Designing a minibinder for an Aeromonas DsbE protein

A tyrosine stands out among the leucines and phenylalanines of this site, offering both a ring to lean on and a hydroxyl for hydrogen bonding. It belongs to our target, a DsbE family thiol:disulfide interchange protein from Aeromonas.

Target sequence: LKGVPFVLNVWASWCPNCRAEHPLLAELAGTVPLYGLNYRDKGEAARAWLELAGNPYRAVLADPDGRLALELGVYGTPETYLFDADGTLLTRHTGELTKEVWQRQFAPLLA

Starting binder, 65 residues: SIEEEDQLVIEAIPLTRLRRTVQAYKRGEISEEEFRRIVREIEKAFKSEERLAHHRRRLREELAQ

Folding the sequences together gives this model.
């Protein structure tokens, strides 16, 4: 099956709340395809953080100018987006992702 | 394949902007001229004419509602 739902997480290595949600992202990477949009960050710093904390993402899109984030309507980090198999946005959460938010808002759309 | 998954992720971003633009037009927040200009800009981001045609059909159906 080529088209499955997937998550896009907007993050930056300099973002404390992004670091706070990282353990949850590591858990989620095993259950849903997880991609990163690296928002207004330097590649070296982003790589260093992922080497330290572990890389939960299947791939990371670099967005050093914030242009891709602007197209999404992103104001800052972190933000988490769930897309269906066709690439259509199903839901989004602004701020630190928590297990409670995931179970209430995201998980039901994957069942 | 991995290449198809990466393309889908890349396309989801302009698709999200496109859907937002359609909703703004339906709410009367932008003119028809402005709507058409923005849509043409966004559609340049798609690499596959088949996928573009697919999304156009879905968006036309949403717009008609």
């Amino acid at each position: 099956l080529k088209g499955v739902p997937f998550v896009l997480n907007v993050w930056a290595s300099w973002c404390p709340n992004c670091r706070a949600e990282h353990p949850l992202l590591a858990e989620l990477a095993g259950t849903v395809p997880l991609y990163g949009l690296n928002y207004r960050d330097k590649g070296e710093a982003a790589r260093a953080w992922l080497e330290l904390a572990g890389n939960p993402y299947r791939a990371v899109l670099a967005d050093p100018d914030g242009r891709l984030a602007l197209e999404l309507g992103v104001y800052g980090t972190p933000e988490t987006y769930l897309f269906d198999a066709d690439g259509t946005l199903l839901t989004r959460h602004t701020g630190e992702l928590t297990k409670e938010v995931w179970q209430r808002q995201f998980a039901p759309l994957l069942a | 394949s991995i290449e198809e998954e990466d393309q889908l992720v890349i396309e989801a971003i302009p698709l999200t902007r496109l859907r937002r633009t359609v909703q703004a037009y339906k709410r009367g927040e932008i003119s028809e001229e402005e709507f058409r200009r923005i849509v043409r800009e966004i559609e340049k981001a798609f690499k596959s004419e088949e996928r573009l045609a697919h999304h156009r059909r879905r968006l036309r159906e949403e717009l008609a509602q």

The binder lays helix 1 across the target's strands and a neighboring helix, while helix 3 reaches the loop around target D86. Nothing here is measured in a lab: a computer model predicts every structure and judges every effect. Each trial edits the best binder so far, called the baseline.

Trial 1. What does I13V do to a binder isoleucine nestled against target L8, L68, E71 and L72? Prediction: the variant is less likely to bind, by the model, which finds no convincing placement for it. Valine is one carbon shorter and may underfill this mostly hydrophobic patch.

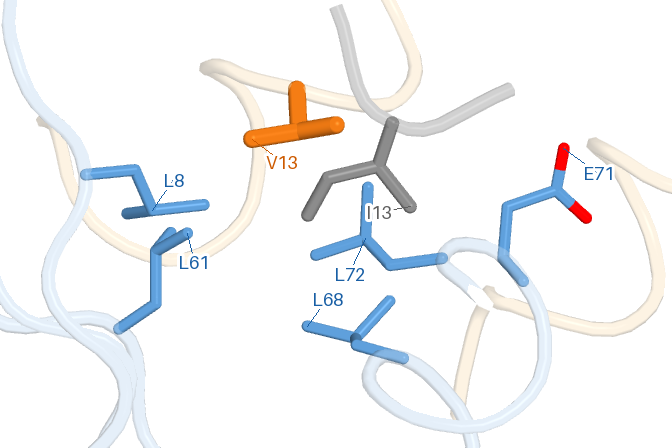
I13V beside target L8, L68, E71 and L72, with the old side chain gray, the new one orange and the target's residues blue. Here and below, any dashes link polar atoms that lie close in one sampled model; the discussion ignores those that don't recur across predictions.

Trial 2. Binder R17 lies against target E71; what follows from R17L? Prediction: worse binding, with no reliable docked arrangement. Leucine gives up both length and positive charge, which plausibly matter beside a glutamate.

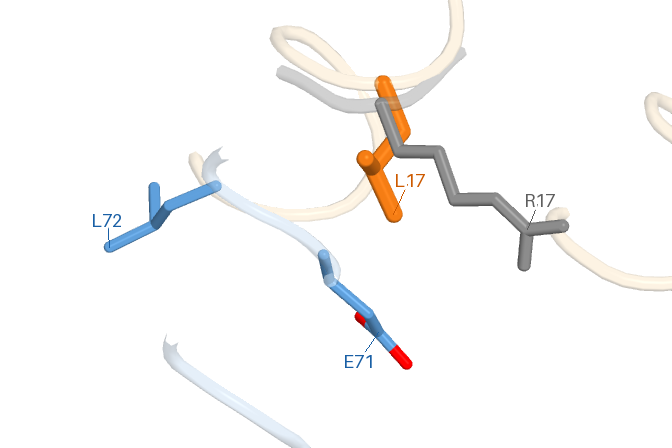
R17L laid onto the earlier design's pose, near target E71 and L72.

Trial 3. How about P14Y, at a binder proline that only grazes target E71? Prediction: the variant binds far better and becomes the baseline. The tyrosine rests on target L68 and E71, and binder D6 now reaches target L61. The ring may help, but so may the departure of proline, which cannot donate a helix's backbone hydrogen bond.

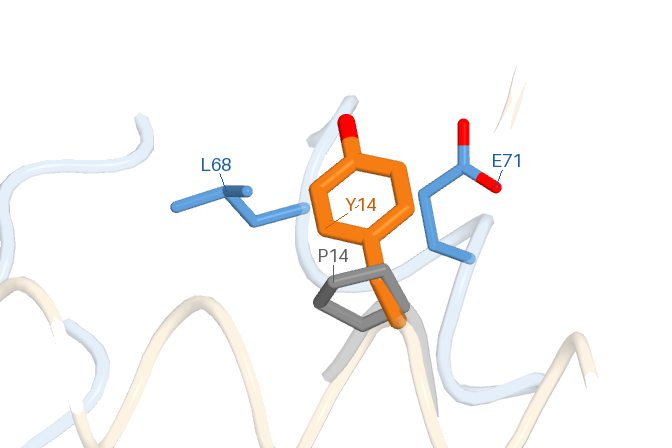
P14Y with target L68 and E71.

Trial 4. Binder T16 sits against target L72, so what should we expect of T16S? Prediction: this design is less likely to bind. Serine merely brushes target L72 and L89, suggesting that threonine's methyl group supplies useful packing.

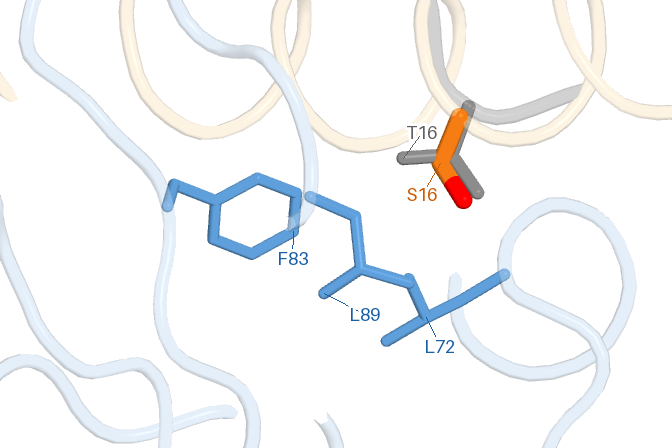
T16S with target L72, F83 and L89.

Trial 5. In helix 3, binder H54 leans on target D86 and hydrogen-bonds to it. What comes of H54F? Prediction: binding is about the same, and the baseline stays. Phenylalanine keeps the packing without the hydrogen bond, so that bond appears dispensable or compensated.

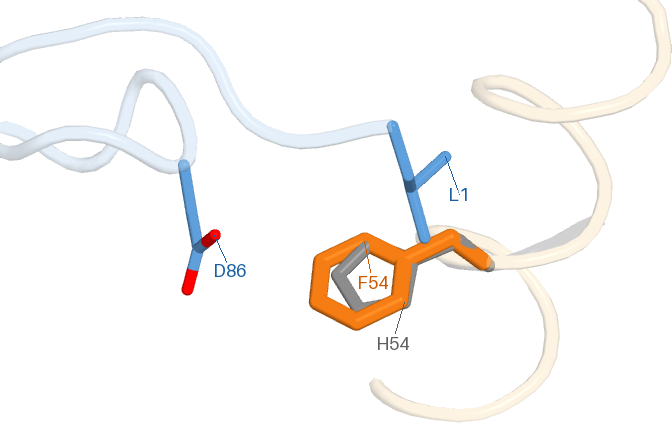
H54F with target L1 and D86.

Trial 6. What happens with E5P+I13V? Binder E5 touches and hydrogen-bonds to target Y35 and forms a salt bridge with target R58, while binder I13 still occupies its leucine patch. Prediction: the pair binds far worse. Proline makes no lasting contact, and valine falls short of target L8. Both losses could contribute, and proline's share is not isolated.

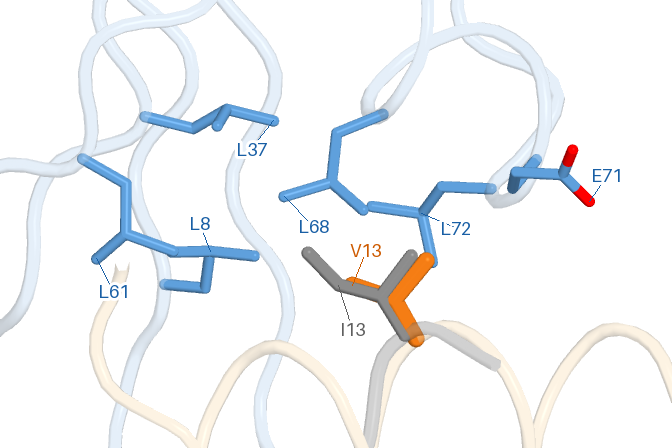
I13V with target L8, L68, E71 and L72.

Trial 7. Binder D6 contacts target L61, and binder Y14 covers target L68 and E71; how does D6S+Y14L fare? Prediction: little changes, so neither edit is kept. Serine skims target A59 and L61, leucine retains E71, and binder I10 picks up L68. An aromatic ring at position 14 therefore seems optional.

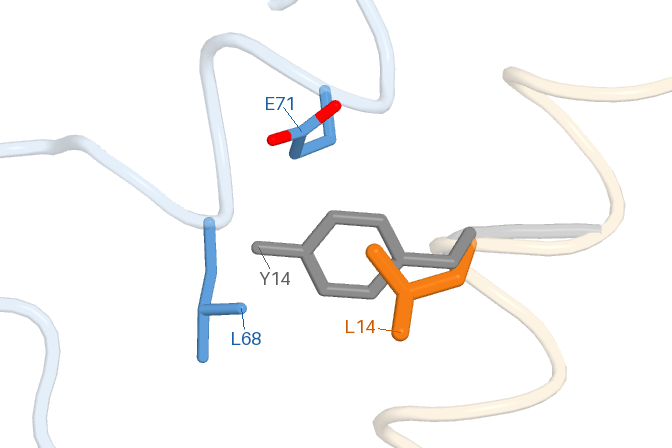
Y14L with target L68 and E71.

Trial 8. What does A12P mean for the small binder alanine that meets target F83 and G87? Prediction: the design is far less likely to bind, and the model cannot place it with confidence. Proline probably distorts helix 1 just where it approaches the target closely.

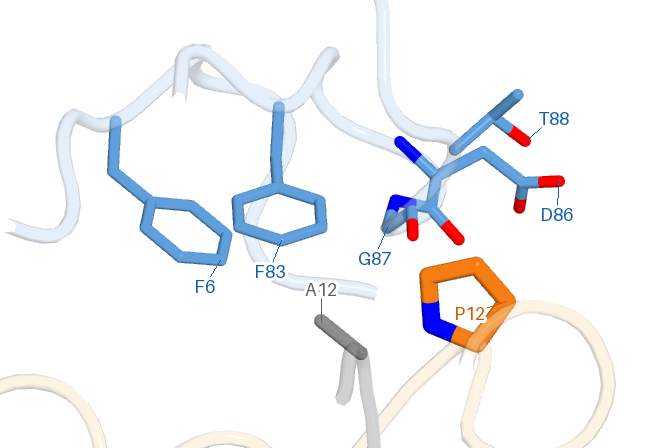
A12P laid onto the earlier design's pose, near target F6, F83 and G87.

Trial 9. Binder I10 makes only glancing contact with target L61. Where does I10Q take us? Prediction: to worse binding. Glutamine actually touches more, lying against target L61 and L68, so contact alone does not explain the result. A polar amide may be a poor neighbor for these leucines.

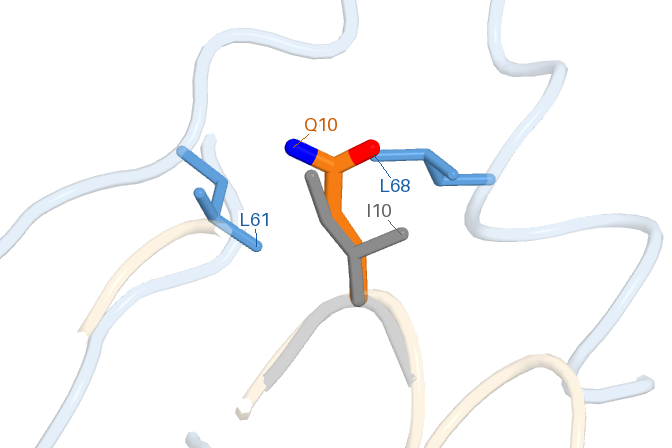
I10Q with target L61 and L68.

Trial 10. What about Y14Q+R58M? Binder Y14 rests on target L68 and E71, while binder R58 forms a salt bridge with target D86 and a hydrogen bond with T88. Prediction: the pair binds better, and both edits enter the baseline. Glutamine hydrogen-bonds to target E71, methionine settles against T88, and binder L8 gains target F6 and Y35. An amide suits a carboxylate partner, but we cannot assign the gain to either edit.

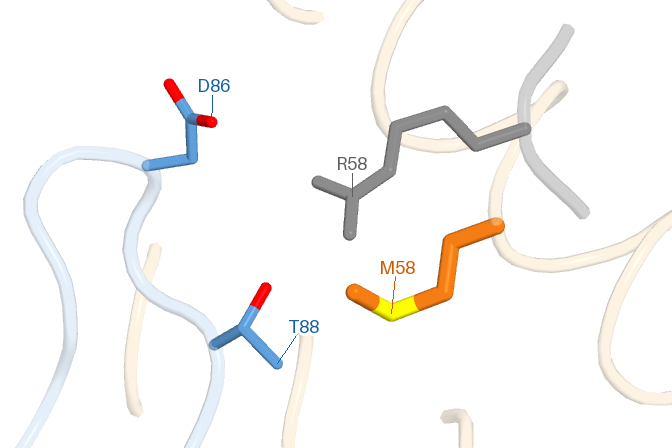
R58M with target D86 and T88.

Trial 11. Binder E5 packs and hydrogen-bonds with target Y35, and binder R51 hydrogen-bonds to the backbone of target D86. How does the model judge E5D+R51L? Prediction: far less likely to bind. Aspartate preserves both interactions with Y35, whereas leucine has no persistent partner, and binder R19 loses its bond to the backbone of target L89. That casts suspicion on R51L without proving it responsible.

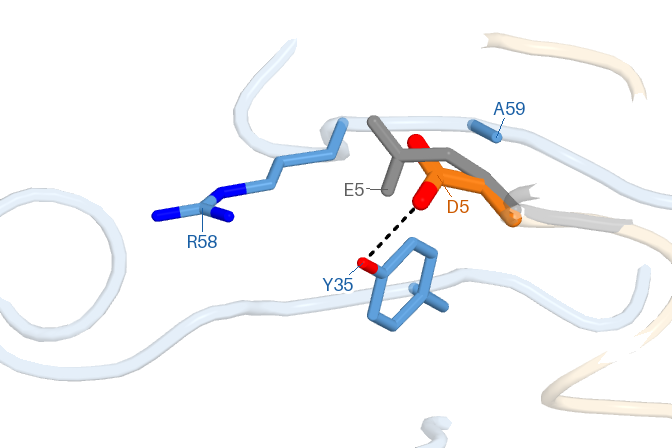
E5D with target Y35, R58 and A59.

Trial 12. What follows from V9I+Q14N, given that binder V9 fits among target L8, Y35 and L61 and binder Q14 bonds to target E71? Prediction: the variant binds worse. Isoleucine keeps the same neighbors, but asparagine loses E71, and binder E5 loses its hydrogen bond to Y35. The shorter amide may lack reach, or the larger isoleucine may nudge the helix.

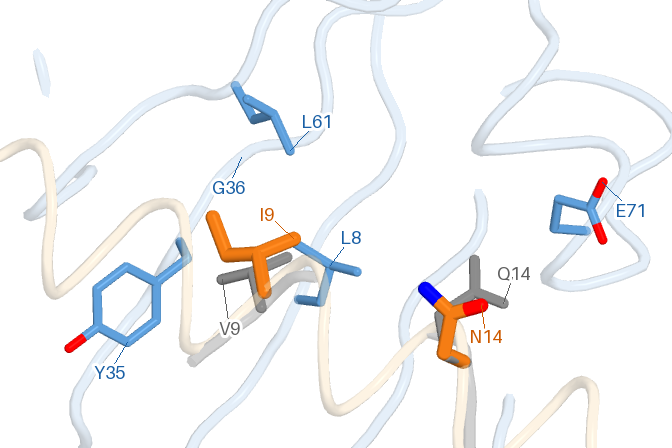
V9I+Q14N with target L8, Y35, L61 and E71.

Trial 13. Binder H54 now lies against target D86 without a hydrogen bond; what does H54F do on this baseline? Prediction: the design is more likely to bind, and it becomes the baseline. Phenylalanine also lies against D86, so the contacts offer little explanation. Perhaps the swap pays now because histidine has no bond to surrender, unlike in trial 5.

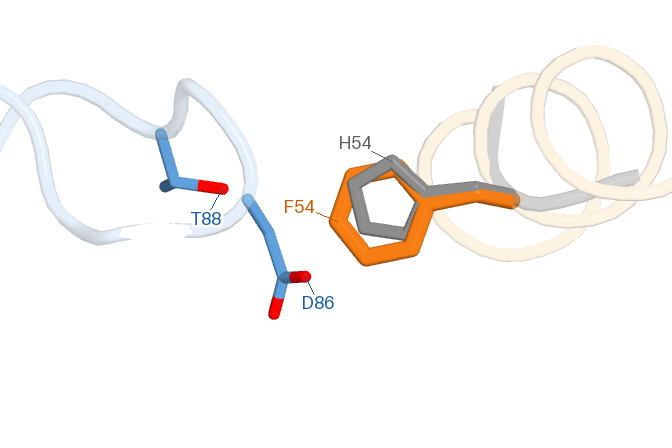
H54F with target D86 and T88.

Trial 14. With binder V9 among target L8, Y35 and L61, and binder F54 against target D86, what is the effect of V9I+F54R? Prediction: far worse binding. Isoleucine again keeps its neighbors, while arginine scarcely reaches D86. Binder R51 loses its bond to the D86 backbone, and binder R20 no longer rests on target L72 and G73. The disturbance spreads beyond the edited positions, and either edit could cause it.

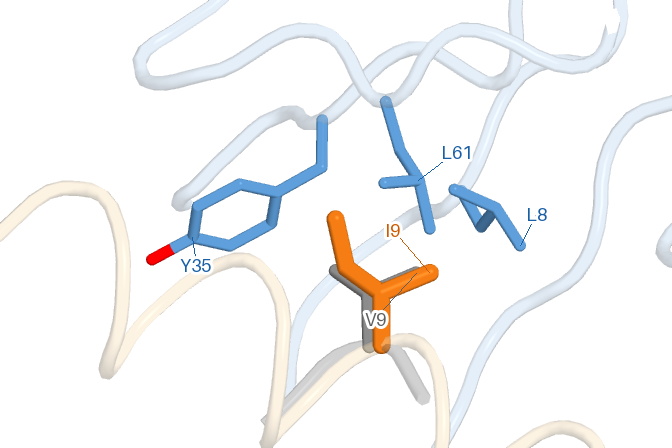
V9I with target L8, Y35 and L61.

Trial 15. And E5Q+F54R, where binder E5 hydrogen-bonds to target Y35 and binder F54 covers target D86? Prediction: this pair is far less likely to bind. Glutamine touches target L1 and Y35 but lacks the hydrogen bond. Arginine forms a salt bridge with D86, yet the same R51 and R20 contacts vanish as in trial 14. This repetition points toward F54R, though it is never tested alone.

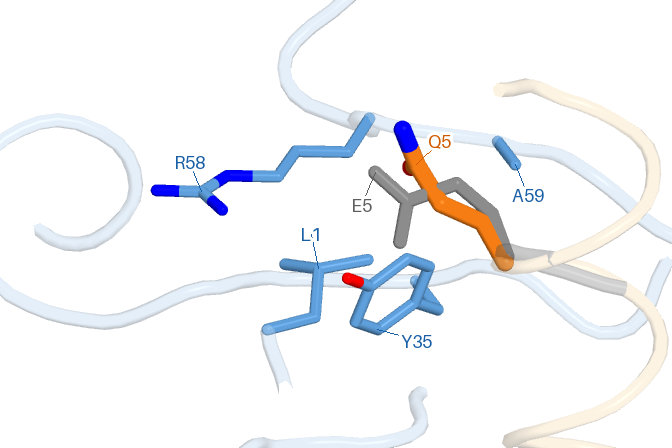
E5Q with target L1, Y35, R58 and A59.

Trial 16. Binder A12 now tucks against target F6, F83 and G87. How does A12P play out here? Prediction: binding is far worse, and no trustworthy complex emerges. As in trial 8, a proline within the contact helix is the likely trouble.

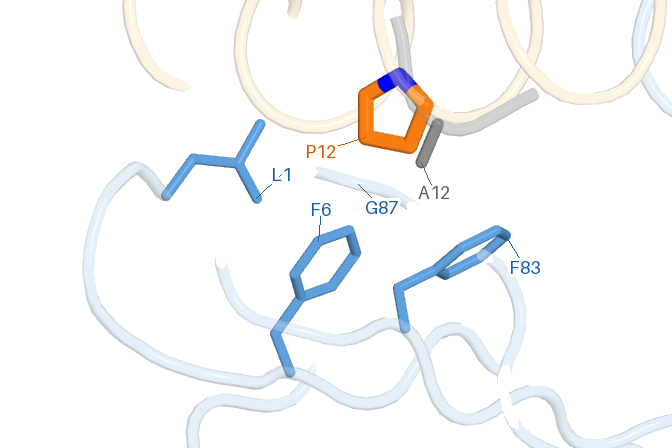
A12P laid onto the earlier design's pose, near target F6, F83 and G87.

Trial 17. Binder M58 now has only slight contact with target T88; what does M58E bring? Prediction: essentially no change, so methionine stays. Glutamate's contact is just as slight, and this peripheral position appears to tolerate either chemistry.

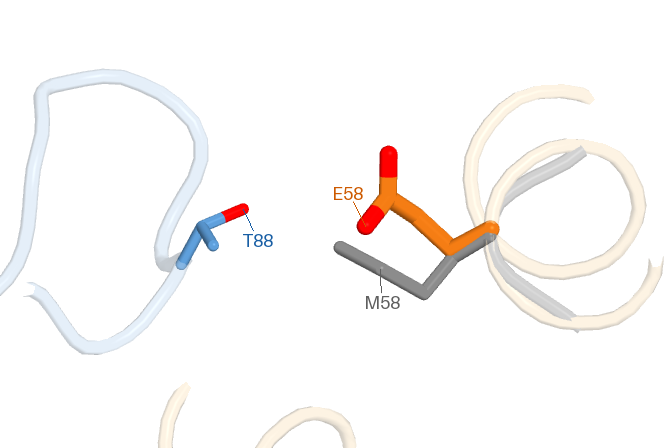
M58E with target T88.

Trial 18. What happens when V9F replaces the binder valine held among target L8, Y35 and L61? Prediction: the variant binds far worse. Phenylalanine keeps target L8 and L61 but loses Y35, while binder D6, L8 and I13 each lose a contact. The ring is probably too bulky, levering the helix away.

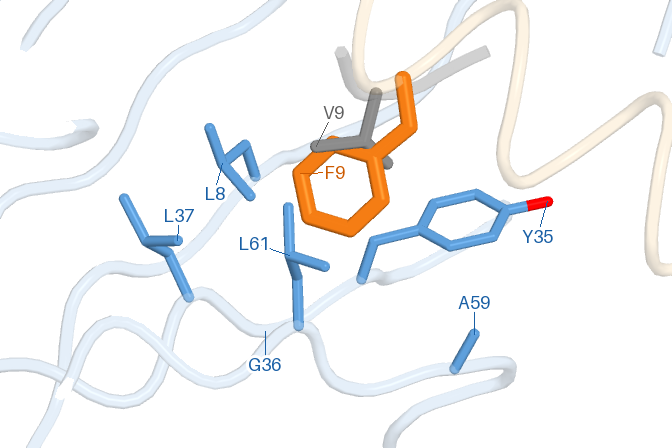
V9F with target L8, Y35, L37 and L61.

The best design overall comes from trial 13 and carries P14Q+H54F+R58M relative to the start. It is predicted to bind far better than the starting binder, with a confidently modelled interface.

Final binder: SIEEEDQLVIEAIQLTRLRRTVQAYKRGEISEEEFRRIVREIEKAFKSEERLAFHRRMLREELAQ

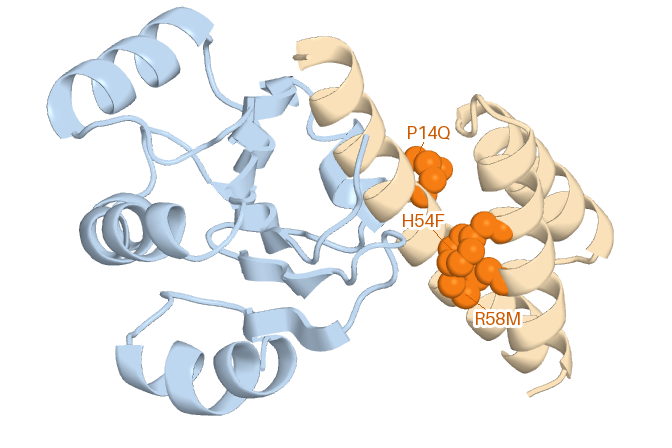
The whole final complex, with the target pale blue, the binder pale orange and the side chains that differ from the start as orange spheres.

So what does this target want? The predictions favor an unbroken helix 1 with closely fitted side chains: valine at binder position 9 among target L8, Y35 and L61, alanine at 12 against target F6, F83 and G87, isoleucine at 13 and threonine at 16 against target L72, and isoleucine at 10 beside target L61.

Around that core, they favor long polar partners: binder Q14 and R17 for target E71, with R17 forming a salt bridge in the final model, and binder E5 for target Y35. At target D86, they favor phenylalanine at binder position 54 and keeping the backbone hydrogen bond from binder R51. Binder position 58 looks permissive. The evidence for E5, Q14 and R51 is less direct, since it comes from paired edits.

The predictions argue against proline at 12 or 14, a bulky ring at 9, glutamine at 10, shorter side chains at 13, 16 or 17, and probably arginine at 54, even when it offers a salt bridge.